Editing a nanobody against an AraC family transcriptional regulator

Target, an AraC family regulator from Sphingobacteriaceae (possibly a single domain): MLKAAKILEEQMTQKFPGVNALATSVQVSPSKLKRDFKKEHGLTPLEYFRTRQIIYITGMLNGRQKTIKELAMMLGFKKISAFSVWYRKISGTDII

Starting binder, a nanobody of 121 residues: QWQLVESGGGLVQAGGSLRLSCTASGFDIILAVMGWYRQTAGNEREWVAFIRFNGSTKYADSVEGRFTISRDNAKNTVYLQMNSLKPEDTAVYYCAAAAGLRDLPDGVKYWGQGTPVTVSS

Predicted starting complex, target first:
């Protein structure tokens, strides 16, 4: 499960790789991955990935290393408003 | 496996202060909402405070202005600074964690063993 979490952390600026692909990368069944990952981390692989993305985004904004527009575009959002709504939905807090 | 270990409880006179610590192992506290609950004999656990991933905090009305929750991510440790203690604060204090970004009342996943605090008059 540590290897799966590392893969998700390394890919957090990209799309979620999917449970099947992640399971293949760590040589377990998708069912075993989901169960063992949630047992180890308290989160599903998708929830873990989203949590890492939110932490990354918040860190980049607080450190003034990227703008909201740059982060929205990096993550594939066409409108800043859609990115802000998504951030609020996942994190429970408004972006900045 | 996820483990939370509290320390810092004890006996203190009213008006005094204590600092509770909770060290986590098996996960990074930045990935969780961390908090404190307390329980008196014969009652349900009462929420006291939480701290979110972004450092924002929230307190129960009964402790706001007297208690401060904080964390040290490098030490994987959460603190509860308790000032102006009252006899009514006498309880067993529990560290609590909910994985992810959600607020604690709906999703405490892990509890510490508890550390007793007694405030004498």
């Amino acid at each position: 499960m540590l290897k799966a979490a590392k893969i998700l952390e390394e890919q957090m600026t990209q799309k979620f790789p999917g449970v099947n692909a992640l399971a293949t990368s760590v040589q377990v069944s998708p069912s075993k991955l989901k169960r063992d990952f949630k047992k180890e981390h308290g989160l599903t692989p998708l929830e873990y990935f989203r949590t890492r993305q939110i932490i990354y985004i918040t860190g980049m904004l607080n450190g003034r290393q990227k703008t909201i527009k740059e982060l929205a575009m990096m993550l594939g959002f066409k409108k800043i408003s859609a990115f802000s709504v998504w951030y609020r939905k996942i994190s429970g807090t408004d972006i900045i | 496996q996820w483990q939370l270990v509290e320390s810092g409880g004890g006996l203190v006179q009213a008006g005094g202060s204590l600092r509770l610590s909770c060290t986590a192992s098996g996960f990074d506290i930045i990935l969780a909402v961390m908090g404190w609950y307390r329980q008196t004999a014969g009652n349900e656990r009462e929420w006291v405070a939480f701290i979110r991933f972004n450092g924002s905090t929230k307190y129960a009305d009964s402790v706001e202005g007297r208690f401060t929750i904080s964390r040290d991510n490098a030490k994987n440790t959460v603190y509860l600074q308790m000032n102006s203690l009252k006899p009514e604060d006498t309880a067993v204090y529990y560290c609590a964690a909910a994985a992810g970004l959600r607020d604690l009342p709906d999703g405490v996943k892990y509890w510490g063993q508890g550390t007793p605090v007694t405030v004498s008059s």

The site comprises target helix residues E40, H41, Y48, T51, R52, I54, I55, T58, Y87, I90 and S91, and loop residues G42, L43, G92 and T93. The binder meets it with all three CDR loops and framework residue W2. Numbering is sequential along each chain and follows no antibody scheme. All structures and changes in binding described here are predictions, not measurements. Each round is compared with the parent sequence, the best design up to that point, and only improvements are carried forward.

In round 1, F53→G in CDR2 is predicted to weaken binding greatly. Binder F53 rests against target I54, T58 and S91, whereas the variant cannot be placed reliably. Glycine has no side chain, so the likely cost is the loss of the ring's packing.

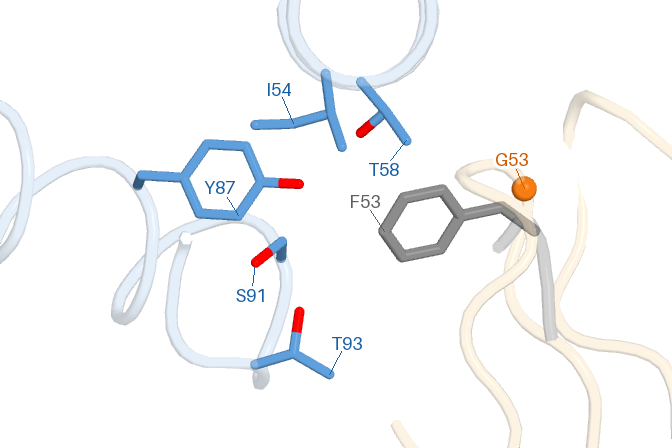
F53→G beside target I54, T58, Y87, S91 and T93, with the old side chain gray, the new orange and target residues blue. Throughout, dashed lines are the polar contacts of just the one model drawn; some don't hold up in repeat predictions, and the text doesn't count them.

Round 2 makes A99→K in CDR3, and the binder's hold on the target is expected to loosen. Binder A99 lies against target G42 and L43. No dependable pose emerges for lysine, which may be too long and charged for this spot.

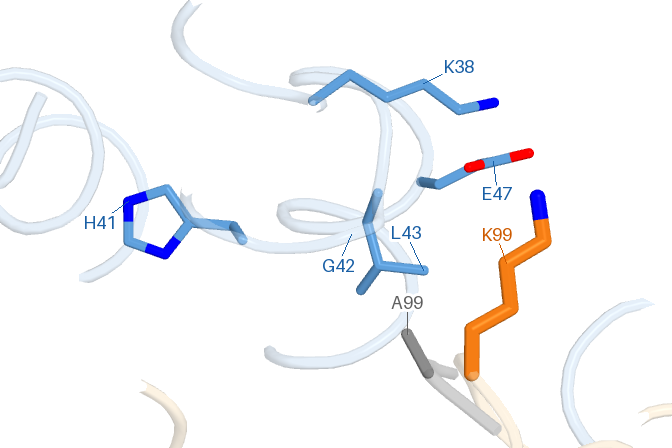
A99→K with target K38, H41, G42, L43 and E47.

In round 3, predicted affinity for N54→R in CDR2 is severely compromised. Binder N54 only grazes target T93, and the variant's placement is uncertain, so the contacts do not explain the loss.

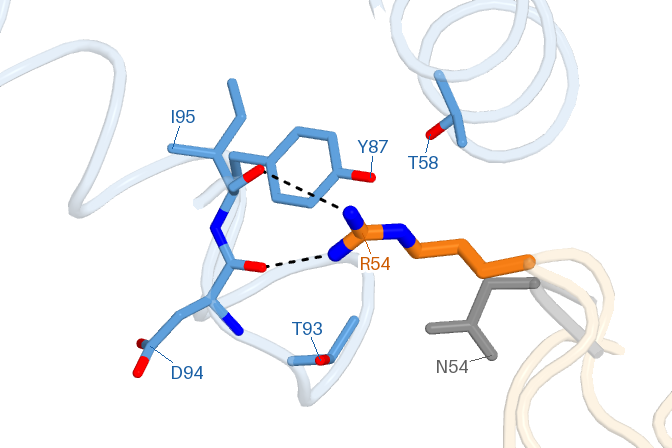
N54→R with target T58, Y87, T93, D94 and I95.

In round 4, G100→W in CDR3 sharply weakens computed binding. Binder G100 brushes target L43 and T51, and the variant has no trustworthy pose. The loop may lack room for a large ring, or need a backbone shape that glycine adopts easily.

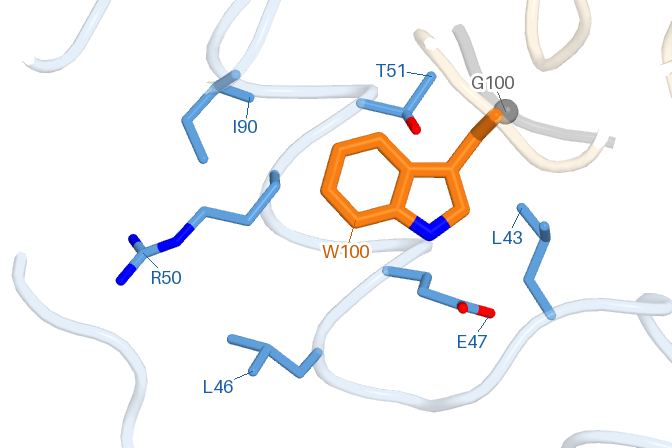
G100→W with target L43, L46, E47, R50, T51 and I90.

Round 5 pairs N54→H with L101→S in CDR3, and with both present the modelled hold loosens greatly. Binder N54 hardly reaches target T93, but L101 nestles among target T51, I54, I90 and S91. The new contacts are unresolved. Losing leucine is a plausible cause, though this round cannot separate the edits.

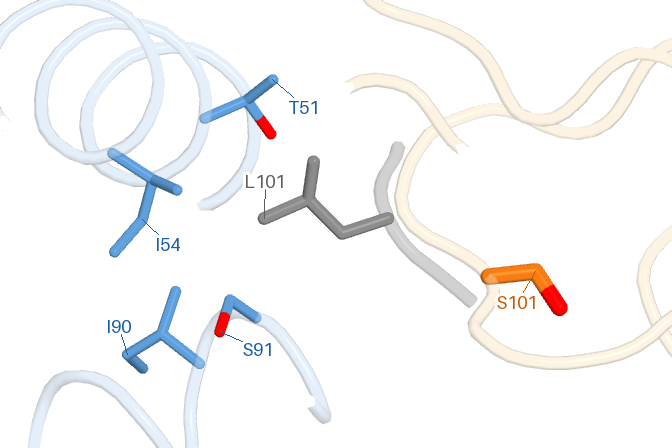
L101→S, with the variant laid onto the earlier design's pose, beside target T51, I54, I90 and S91.

In round 6, predicted affinity for A99→H with G100→V is compromised. Both edits enlarge small residues near target G42, L43 and T51, and no clear pose results. Crowding is possible, but neither edit can be singled out.

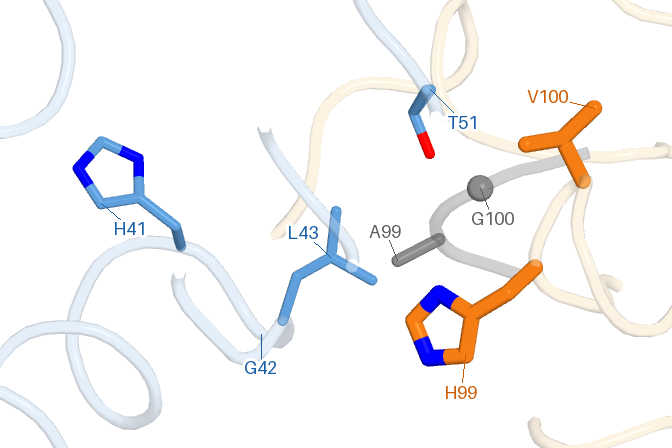
A99→H and G100→V with target H41, G42, L43 and T51.

In round 7, L101→S alone is predicted to weaken binding greatly. The variant cannot be positioned with confidence, but a short, polar serine probably fails to cover target I54 and I90 as leucine does. This edit could account for round 5, leaving the effect of N54→H unknown.

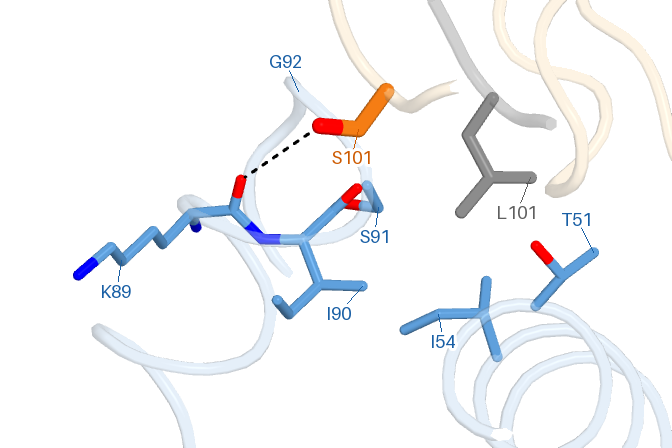
L101→S with target T51, I54, K89, I90, S91 and G92.

Round 8 combines R52→S and F53→W in CDR2, and the hold is expected to loosen. In the parent sequence, binder R52 hydrogen-bonds to the backbone of target S91, which binder F53 also touches. With no reliable new pose, the lost bond and the larger ring both remain possible causes.

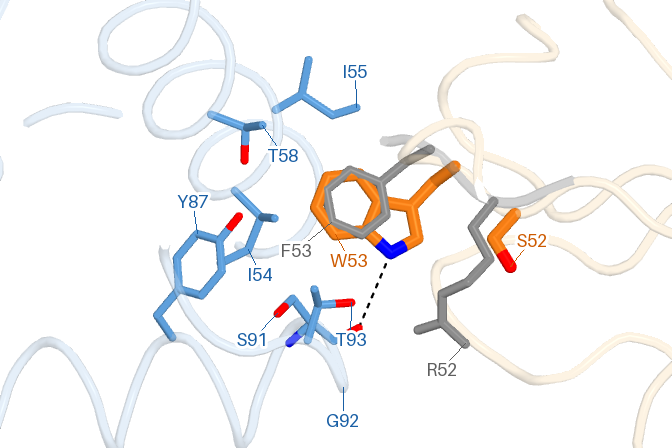
R52→S and F53→W with target I54, I55, T58, Y87, S91, G92 and T93.

In round 9, computed affinity for L31→T in CDR1 with L101→Q is compromised. Binder L31 leans on target Y48 and R52, and L101 on the patch around target I54 and I90. The variant's pose is unsettled, but exchanging two leucines for polar residues presumably sacrifices hydrophobic packing.

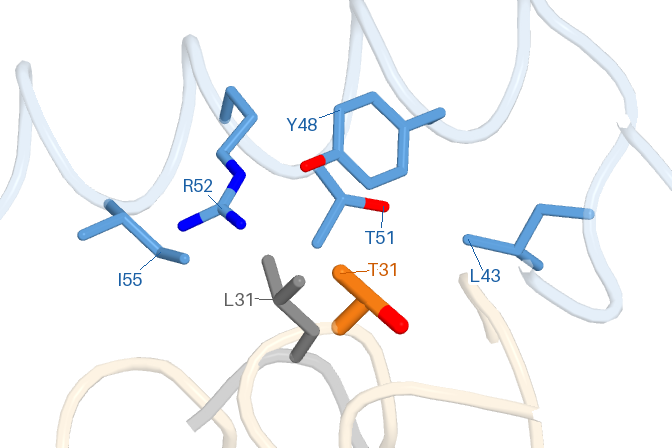
L31→T with target L43, Y48, T51, R52 and I55.

In round 10, L31→M improves predicted binding. Methionine keeps the contacts with target Y48 and R52 and adds T51 and I55. Its longer, unbranched side chain seems to follow the helix surface more closely while remaining nonpolar. M31 enters the parent sequence.

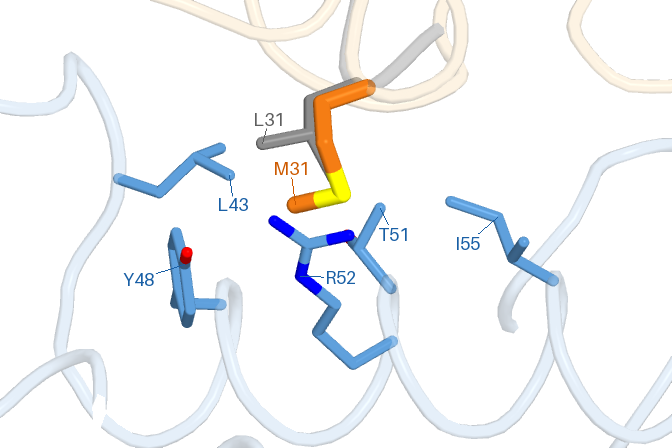
L31→M with target L43, Y48, T51, R52 and I55.

Round 11 introduces R52→Y and A99→S, and the modelled hold loosens greatly. In this comparison binder R52 only skims target T93, while A99 sits against target G42 and L43. The variant has no credible pose, so the contacts cannot show which edit is responsible.

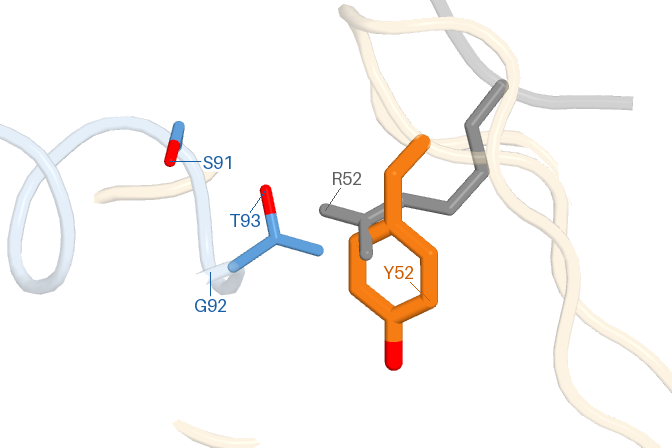
R52→Y with target S91, G92 and T93.

In round 12, predicted affinity for A99→P is improved. Proline meets target G42 and L43 just as alanine does, so new contacts do not explain the gain. Its compact, nonpolar ring may steady CDR3 in a suitable shape. P99 joins M31 in the parent sequence.

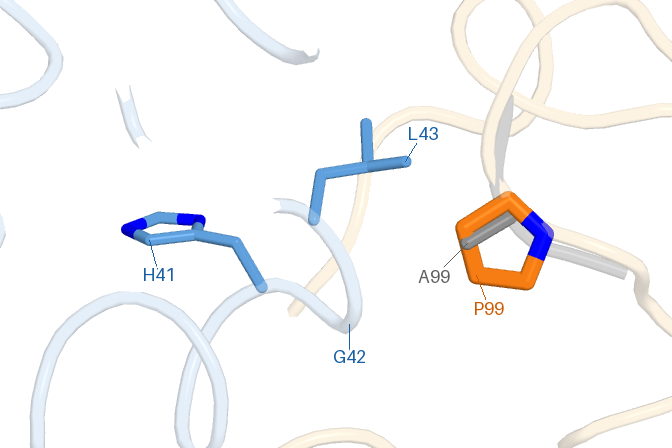
A99→P with target H41, G42 and L43.

In round 13, G100→M greatly weakens computed binding. Where glycine lightly touches target L43 and T51, methionine presses against T51, I54 and I90, the patch used by binder L101. Binder R52 gains packing with target S91 and G92, and binder F53 with target I90. However, binder R52 loses its hydrogen bonds to target T93 and the S91 backbone, and binder P99 leaves target G42. The added bulk appears to shift the interface, at a cost the new contacts do not repay.

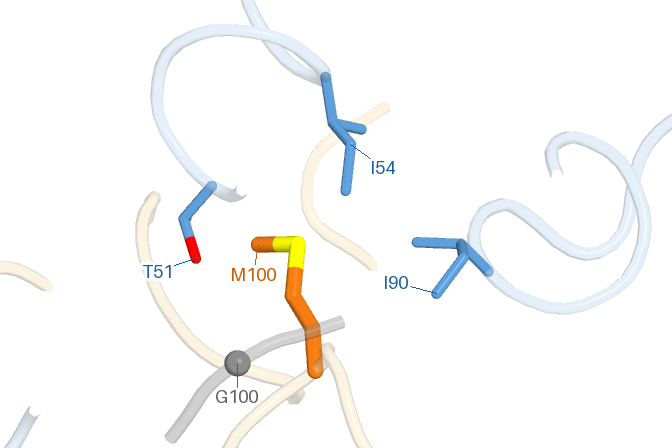
G100→M, with the old binder laid onto the new pose, beside target T51, I54 and I90.

Round 14 makes I30→P and M31→L in CDR1, and the hold is expected to loosen. Binder position 30 still meets target I55, while position 31 keeps target T51, R52 and I55 but loses Y48. That loss may contribute, although proline could also alter the loop.

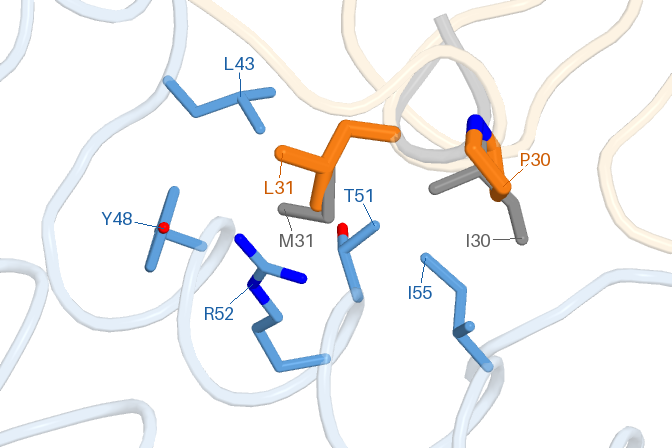
I30→P and M31→L with target L43, Y48, T51, R52 and I55.

In round 15, predicted affinity for M31→L alone is compromised. Leucine here retains target Y48 and R52 but gives up T51 and I55, mirroring round 10. It apparently cannot span the whole stretch that methionine covers.

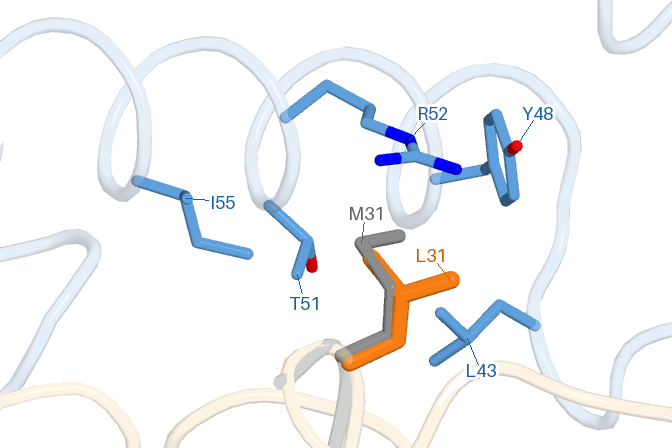
M31→L with target L43, Y48, T51, R52 and I55.

In round 16, G55→D in CDR2 with Y110→R in CDR3 improves predicted binding. Binder position 55 has no lasting target contact before or after. Binder Y110 grazes target K39, H41 and G42, whereas R110 makes no persistent contact, and binder K109 loses its packing against target G42. The contacts do not explain the gain, and neither edit can be credited alone. Both are kept.

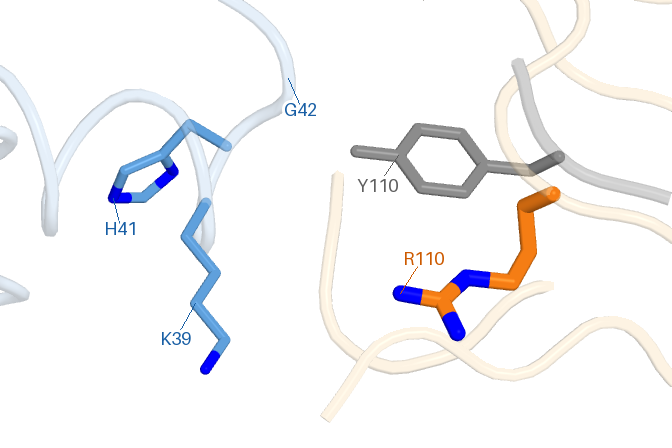
Y110→R with target K39, H41 and G42.

The best design overall carries L31→M, G55→D, A99→P and Y110→R. It is predicted to bind far better than the starting binder, and its interface is modelled with moderate confidence.

Final sequence: QWQLVESGGGLVQAGGSLRLSCTASGFDIIMAVMGWYRQTAGNEREWVAFIRFNDSTKYADSVEGRFTISRDNAKNTVYLQMNSLKPEDTAVYYCAAAPGLRDLPDGVKRWGQGTPVTVSS

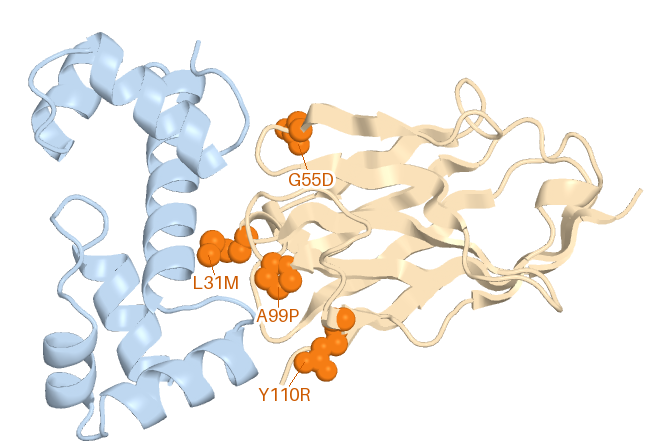
The final complex, with the target pale blue, the binder pale orange and side chains that differ from the start as orange spheres.

Against this target, the predictions favor nonpolar side chains of well-matched size. These are a flexible methionine at binder position 31 spanning target Y48, T51, R52 and I55, a phenyl ring at binder 53 against target I54, T58 and S91, and leucine at binder 101 among target T51, I54, I90 and S91. They also favor a compact proline at binder 99 against target G42 and L43, glycine at binder 100, and the binder pair D55 and R110, whose benefit is unexplained.

Around this core, binder D28 forms a salt bridge with target R52, binder I30 touches target I55, binder W2 hydrogen-bonds to the target E40 backbone, and binder R52 to target T93 and the S91 backbone. None of these is edited alone, so their individual worth is unknown. The predictions argue against stripping the hydrophobic side chain from binder 53 or 101, placing lysine at 99 or arginine at 54, and adding bulk at 100, even where that bulk creates new contacts.